Mutating a nanobody against a Vibrio superfamily II helicase

Target sequence: MFHLHTTNRLAVTHHHWAHQSESIKRLAGLSDQKQWILFTAECPRPSLDIFSSYNVNCGNMIHLKPSKTLCERAIVEKAIKSRNASAIVASNKISTFDQKVLSDLAAEYGCQVIFIEKGHMHYH

Starting nanobody (VHH): QVQLQESGGGLVQPGGSLRLSCAASGFTFSDHYMSWVRQAPGEGREWVSGISSRGDTTDYADSVKGRFTIARDNVKNTLYLLMDSLKSDDTAVYYCAKGPPNLDGLVFEILGSWGQGTQVTVSS

Predicted starting complex, target first:
Amino acid sequence: MFHLHTTNRLAVTHHHWAHQSESIKRLAGLSDQKQWILFTAECPRPSLDIFSSYNVNCGNMIHLKPSKTLCERAIVEKAIKSRNASAIVASNKISTFDQKVLSDLAAEYGCQVIFIEKGHMHYH
Amino acid sequence: QVQLQESGGGLVQPGGSLRLSCAASGFTFSDHYMSWVRQAPGEGREWVSGISSRGDTTDYADSVKGRFTIARDNVKNTLYLLMDSLKSDDTAVYYCAKGPPNLDGLVFEILGSWGQGTQVTVSS
């Protein structure tokens, strides 16, 4: 009976976050605030083990589910305007122009937006 | 201060039912998204279910969909998880988690947990 508790998956992982150390480090200071860290559905699910290893306070982290009515850009804008977030992590599928607009908006509302660059890991 | 006290766990046979409760105090319960998360022995935390502040939007992990029902009572400041058709894979500590306000219409997974948890054990 006690030999039947097994869902141990070794070594086969999609640890997208393992290659995002600089983005995770930026979140550590922001995670000490009472506000939330929001990850869009387009981001990989945050790994609590990895984020905790960088001293991120994971207690205020949320991962959004896909919306049937709003695109990622609109969701980021909604989250900024809510004033509930110290940080919003979104995908780089948002255009460079919209990334600039959203970053300026976030500064006005007192939060930071971080855009995940999937191809950046192979730079050099 | 914010307090979340889970109760209603216990030992139950496969196919059985349990009702978990989470008493909330120290914040305006009716303004906040709420969720249940669980952690099985030796595993990371798994999001189970979430419910909007007004109770009109719910979502469930695929592993529990159709068997579990999340509910809230905004008069009594209490969150519920009604668990039917329990399986051995449902054995875990179940935690209540407080989410952000002002994100009504979105569904999300709260990655942190605030409570001590309540143990659910499903065994024959």

The target is a superfamily II DNA and RNA helicase from Vibrio, possibly just one domain of it. Numbering runs sequentially along each chain, with no antibody scheme. All structures and mutation effects here come from computed predictions, not measurements.

The site centres on a target strand, Met61 to Leu64, and the loops and helices around it. The nanobody's CDR3 lies along this strand: its Val107, Glu109 and Leu111 form backbone hydrogen bonds with target Lys65, His63 and Met61, respectively. Binder Pro100, Phe108, Ile110 and Leu111 gather around target Ile62, while binder Glu109 makes a salt bridge with target Arg45. At the edges, binder Pro101, Leu106 and framework Trp47 meet target Asn84, Lys78 and Lys65, in that order. Each candidate mutates the incumbent, the best nanobody so far, and is compared with it.

1. Per the model, V107F, F108Y and I110V together probably enhance recognition of the target. Binder Phe107 keeps the backbone bond and packing with target Lys65, and binder Tyr108 still covers target Ile62 and Leu64. The smaller Val110 also stays against target Ile62. The partners are unchanged, so the contacts neither explain the gain nor single out a mutation. All three carry forward.

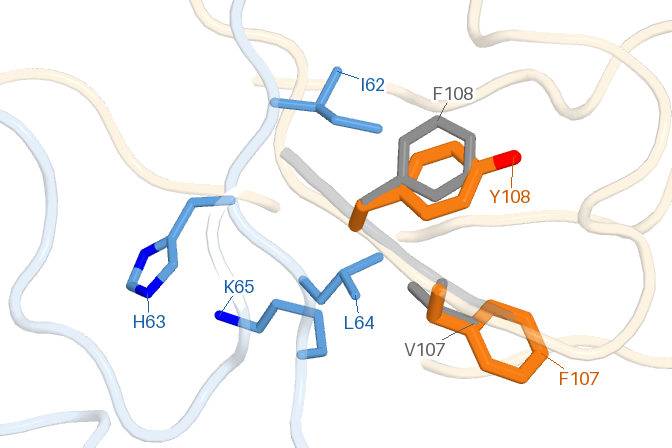
F108Y and V107F beside target Ile62, Leu64 and Lys65, with old side chains in gray, new ones in orange and target residues in blue. Here and below, any dashes link polar atoms that lie close in one sampled model; the description keeps to bonds found in a majority of the models.

2. L106A with G112T is predicted to give a far worse binder. In the incumbent, Leu106 rests on target Ile75 and Lys78, and Gly112 grazes target Cys58, Gly59 and Met61. The candidate cannot be placed reliably. Alanine may give up useful nonpolar contact, or threonine may crowd a spot that suits glycine.

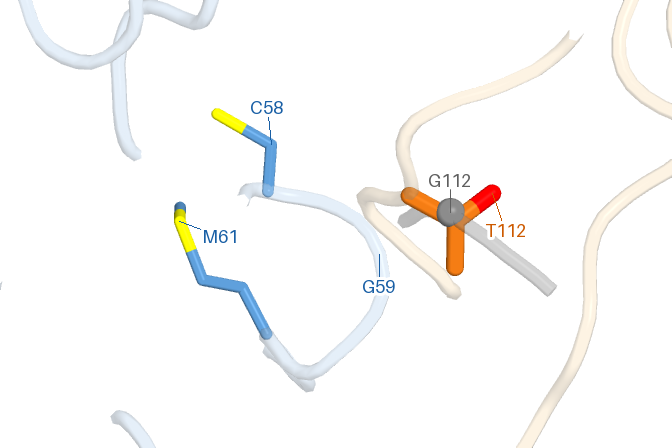
G112T near target Cys58, Gly59 and Met61.

3. For D59N, K98I and L111E, predicted affinity is far lower than the incumbent's. Binder Asp59 and Lys98 only brush the target, whereas Leu111 sits among target Pro46, Met61 and Ile62. A charge in that nonpolar patch is a plausible culprit, but there is no dependable pose to check, and the other mutations may contribute.

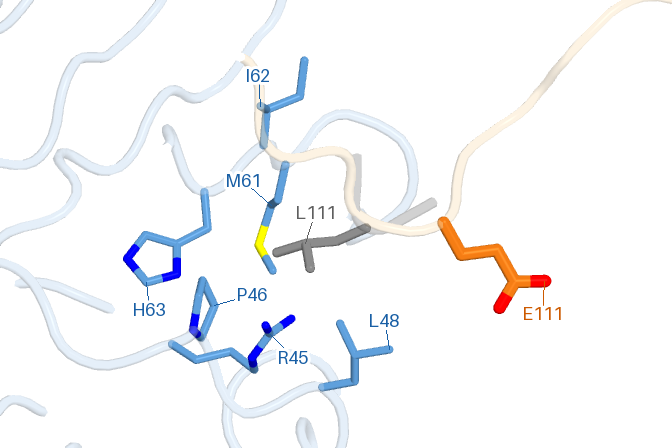
L111E with target Arg45, Pro46, Met61 and Ile62.

4. The L111N, S113T variant looks, in the prediction, like a much worse binder than the incumbent. Binder Ser113 makes only glancing contact with target Gly59, so suspicion again falls on replacing Leu111. No trustworthy complex emerges, but the result hints that even an uncharged polar group suits that patch poorly.

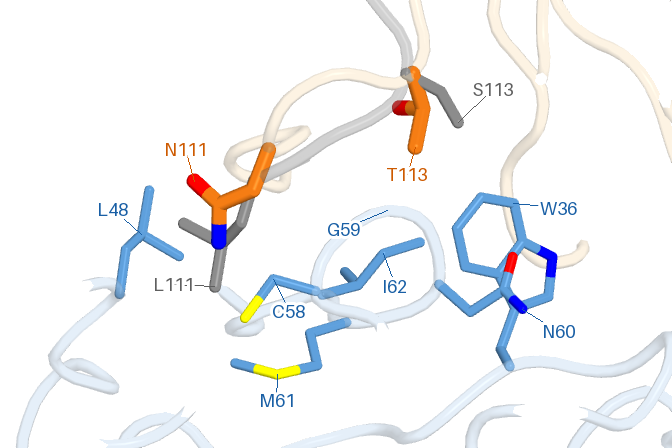
L111N and S113T near target Leu48, Gly59, Met61 and Ile62.

5. Our model suggests that L103F, F107G and L111I greatly hinder recognition. Binder Phe103 trades target Lys78 for Leu64, and Ile111 adds target Arg45, Leu48 and His63 to leucine's partners. Binder Gly107 keeps the backbone bond to target Lys65 but loses the packing, and may loosen the loop. Whichever mutation is responsible, touching more residues does not ensure a better fit.

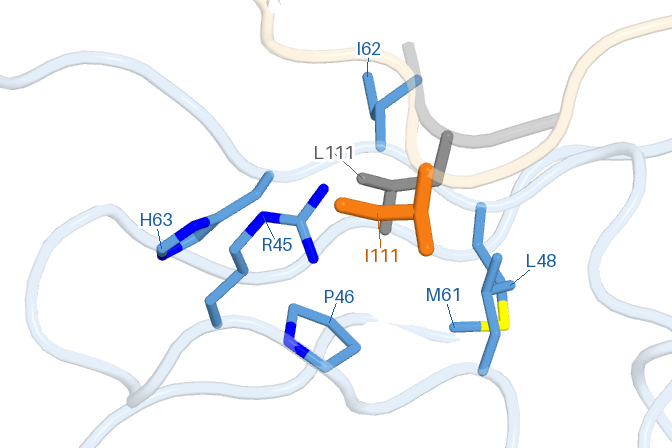
L111I among target Arg45, Pro46, Leu48, Met61, Ile62 and His63.

6. With F107V, E109S and S113N, computed affinity seems far lower than the incumbent's. Binder Ser109 retains the backbone bond to target His63 but loses the salt bridge to target Arg45, the most visible likely cost. Binder Val107 still meets target Lys65, while Asn113 gives up a faint contact with target Gly59.

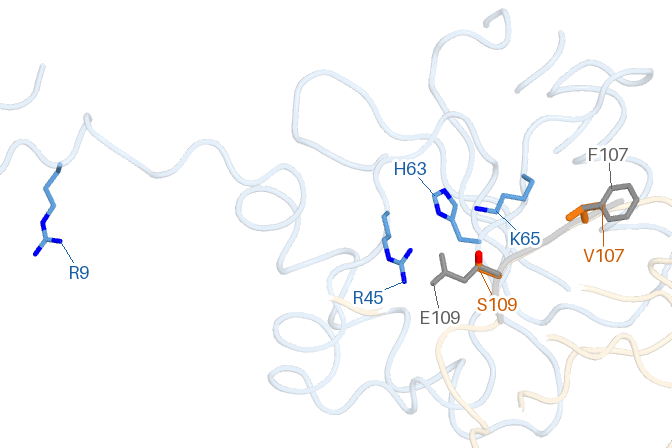
E109S and F107V beside target Arg45, His63 and Lys65.

7. Per the model, L106W, F107S and S113L probably impair recognition severely. Binder Trp106 reaches target Leu64 and Ala79 as well as Ile75 and Lys78, Ser107 stays on target Lys65, and Leu113 finds no steady partner. At target Asn84, binder Pro101 loses its packing and Asn102 gains a backbone hydrogen bond. The bulky indole may be displacing the loop.

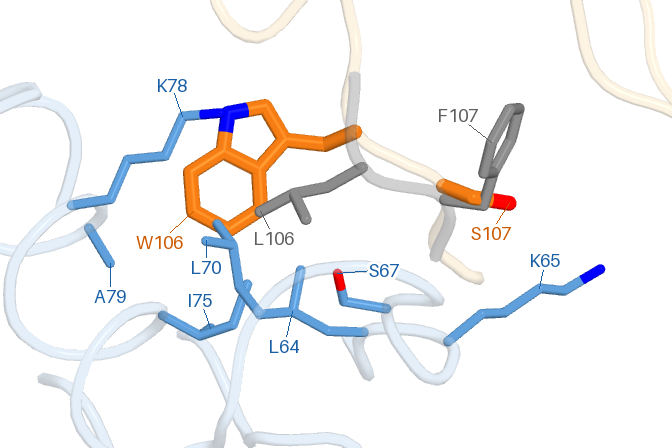
L106W and F107S with target Leu64, Lys65, Ile75, Lys78 and Ala79.

8. D59G, K98P and L106P make what is expected to be a far worse binder. Of the replaced residues, only Leu106 has substantial contacts, with target Ile75 and Lys78. The model finds no convincing placement. Proline restricts the backbone and removes its amide hydrogen, so the new prolines could distort CDR3.

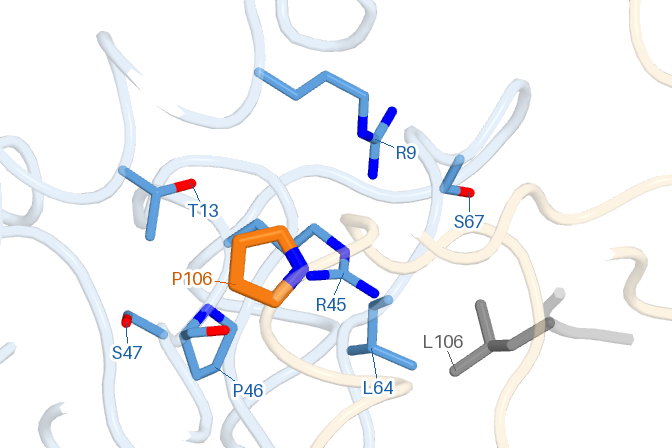
L106P, with the variant laid onto the earlier design's pose and target residues including Arg45, Leu64 and Ser67 drawn.

9. For F107L, E109Y and L111W, modelled affinity is lower than the incumbent's. Binder Tyr109 exchanges the salt bridge to target Arg45 for packing against target His63 and Lys65. Binder Trp111 leaves target Met61 and Ile62, losing its backbone bond, and reaches target Arg45, Leu48 and His63. Target Lys65 stays against binder Leu107, loses Trp47 and gains a salt bridge from Asp59. The new interactions apparently fail to repay the old.

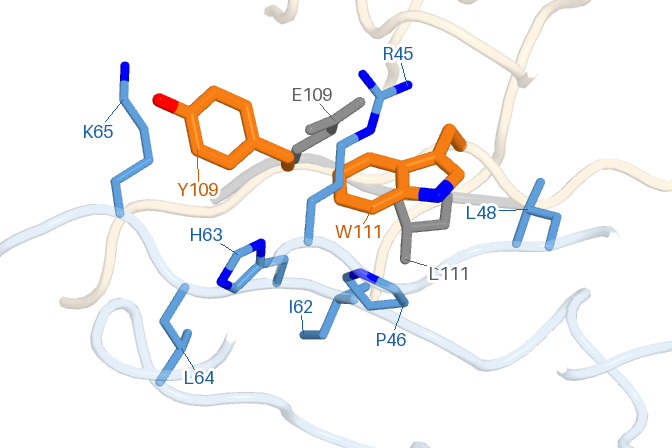
L111W and E109Y near target Arg45, Pro46, Leu48, His63 and Lys65.

10. The D59Q, N102S variant looks like a worse binder than the incumbent in the model. Binder position 59 merely shifts a marginal contact from target Lys68 to Lys65. Binder Ser102 loses asparagine's contact with target Ser82, and Pro101 loses its backbone hydrogen bond to target Asn84, suggesting that this edge of the site matters.

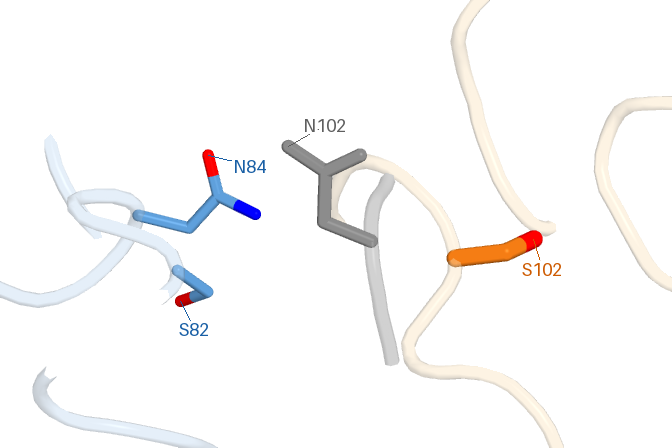
N102S beside target Ser82 and Asn84.

11. Our model suggests that S52N, S53A and T57E enhance recognition. None of these CDR2 positions holds a steady target contact before or after, although binder Pro100 now also leans on target Asn84. An indirect effect on CDR3 is possible, but the contacts do not establish a cause. This candidate becomes the incumbent.

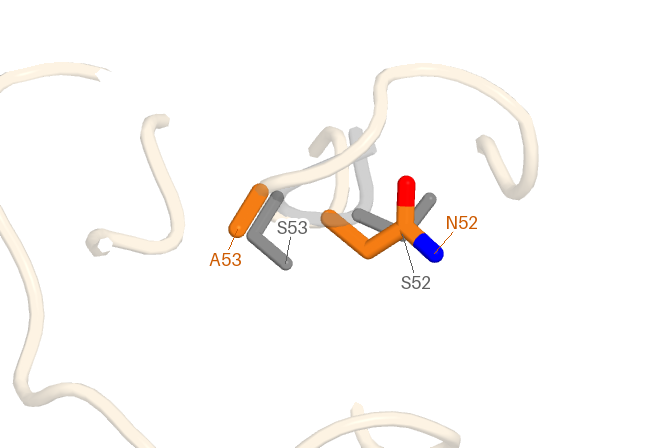
S52N and S53A, with no target residue close enough to draw.

12. With L103F, F107G and V110P, predicted affinity appears to fall far below the incumbent's. Beforehand, binder Leu103 touches target Leu38 and Ala79, Phe107 lies against target Lys65, and Val110 meets target Trp36 and Ile62. Afterwards the pose is too uncertain to read. Glycine and proline are both poor strand formers, so they may upset the backbone pairing.

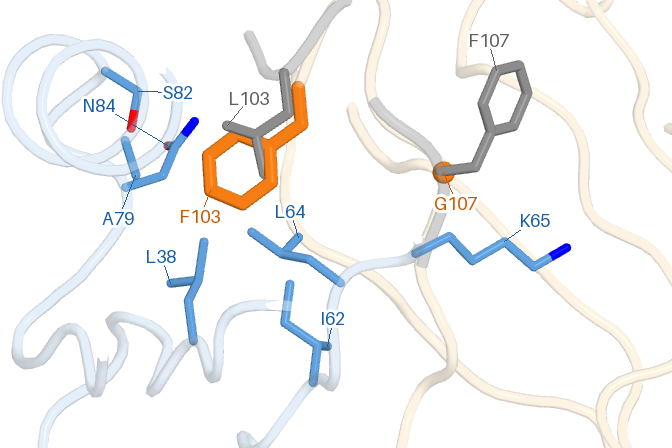
L103F and F107G with target Leu38, Leu64, Lys65 and Ala79.

13. Per the model, L103M, V110H and G112L probably impair recognition greatly. Binder Met103 keeps target Leu38 but loses Ala79, His110 brings a polar ring to target Trp36 and Ile62, and Leu112 presses on target Cys58. Nearby, binder Leu111 loses target Ile62, and Ser113 loses a hydrogen bond to the backbone of target Gly59. Extra bulk may be lifting this end of CDR3.

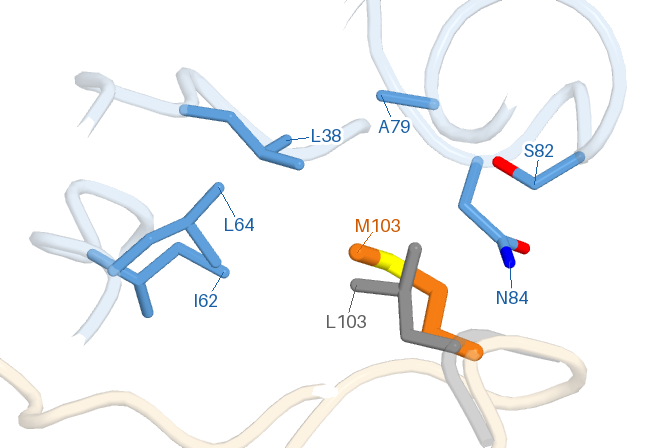
L103M near target Leu38, Leu64 and Ala79.

14. F107L with L111F is predicted to be a much worse binder. Binder Leu107 preserves the contacts with target Lys65. Binder Phe111 keeps leucine's partners and adds target Arg45, Leu48 and His63, but Ser113 again loses its bond to target Gly59. Shape may matter at 111 as well as hydrophobicity, though F107L could share the blame.

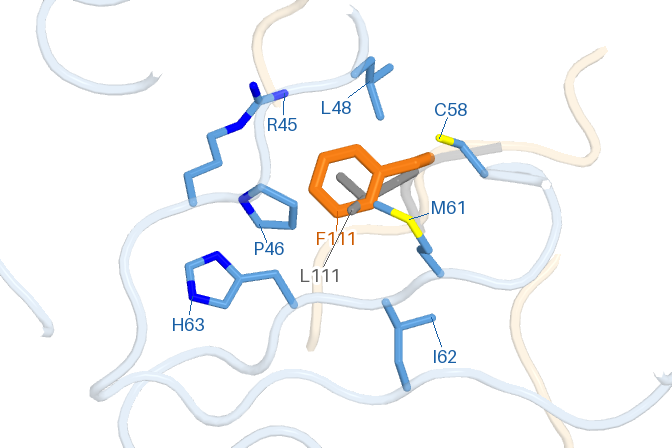
L111F among target Pro46, Leu48, Met61, Ile62 and His63.

15. For P101N and Y108M, predicted affinity is higher than the incumbent's. Binder Asn101 keeps the backbone hydrogen bond to target Asn84 and replaces proline's packing with a further hydrogen bond, a natural match between amides. Flexible Met108 still covers target Ile62 and Leu64, and binder Leu103 gains contact with target Ser82. Either mutation could be responsible, and both carry forward.

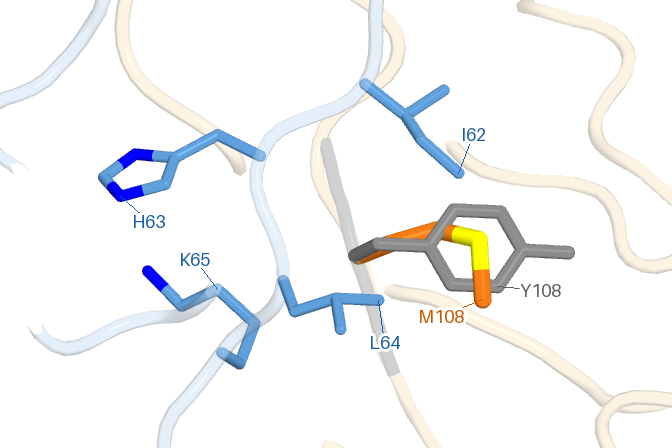
Y108M beside target Ile62, His63, Leu64 and Lys65.

16. The P100V, F107V variant is modelled as a far worse binder than the incumbent. Binder Pro100 normally nestles against target Trp36, Ile62 and Asn84, and Phe107 against target Lys65, but this candidate yields no reliable complex. Valine at 107 pairs with the target in the starting design, so losing proline's rigidity is the more tempting explanation, though it is not tested alone.

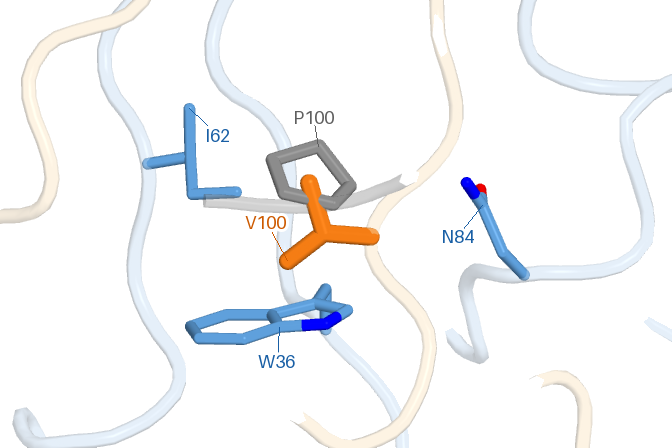
P100V with target Trp36, Ile62 and Asn84.

17. Our model suggests that L106E, M108A and L111I strongly hinder recognition. They put a charge where leucine meets target Ile75 and Lys78, shrink the side chain covering target Ile62 and Leu64, and change the branching beside target Met61. Lost nonpolar packing is a reasonable guess, with no credible pose to confirm it.

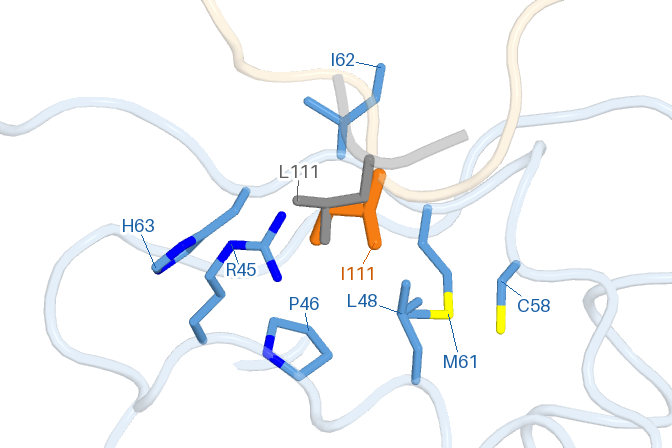
L111I near target Pro46, Leu48, Cys58, Met61 and Ile62.

The best design overall is candidate 15, carrying S52N, S53A, T57E, P101N, V107F, F108M and I110V relative to the start. It is predicted to be a far better binder than the starting nanobody, and its interface is modelled with confidence.

Final sequence: QVQLQESGGGLVQPGGSLRLSCAASGFTFSDHYMSWVRQAPGEGREWVSGINARGDETDYADSVKGRFTIARDNVKNTLYLLMDSLKSDDTAVYYCAKGPNNLDGLFMEVLGSWGQGTQVTVSS

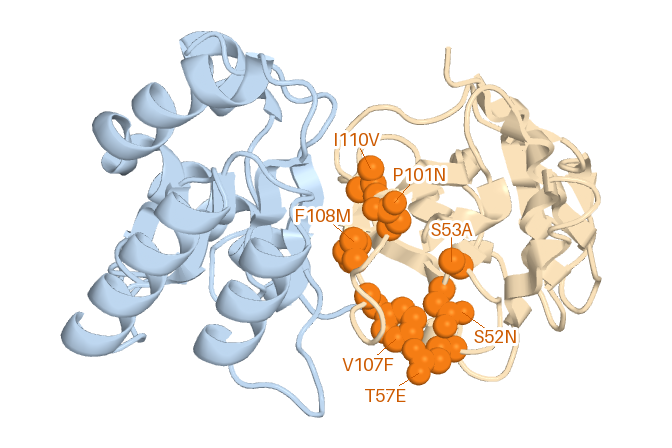
The whole final complex, with the target in pale blue, the binder in pale orange and side chains that differ from the start as orange spheres.

So what does this target want? The predictions favor a CDR3 whose backbone pairs with target Lys65, His63 and Met61 through binder positions 107, 109 and 111. Along that stretch they favor phenylalanine at 107 against target Lys65, glutamate at 109 opposite target Arg45, and leucine at 111 against target Pro46, Met61 and Ile62. Nonpolar side chains at 100, 108 and 110, here proline, methionine and valine, surround target Ile62. Leucines at 103 and 106 cover the helix bearing target Lys78, and asparagine at 101 hydrogen-bonds to target Asn84.

Every candidate combines mutations, so preferences at single positions remain inferences. With that caveat, the predictions favor keeping binder Pro100, Asn102 and the small Gly112 and Ser113. They disfavor polar or reshaped side chains at 106 and 111, losing the acid at 109, and putting glycine or proline into the paired stretch.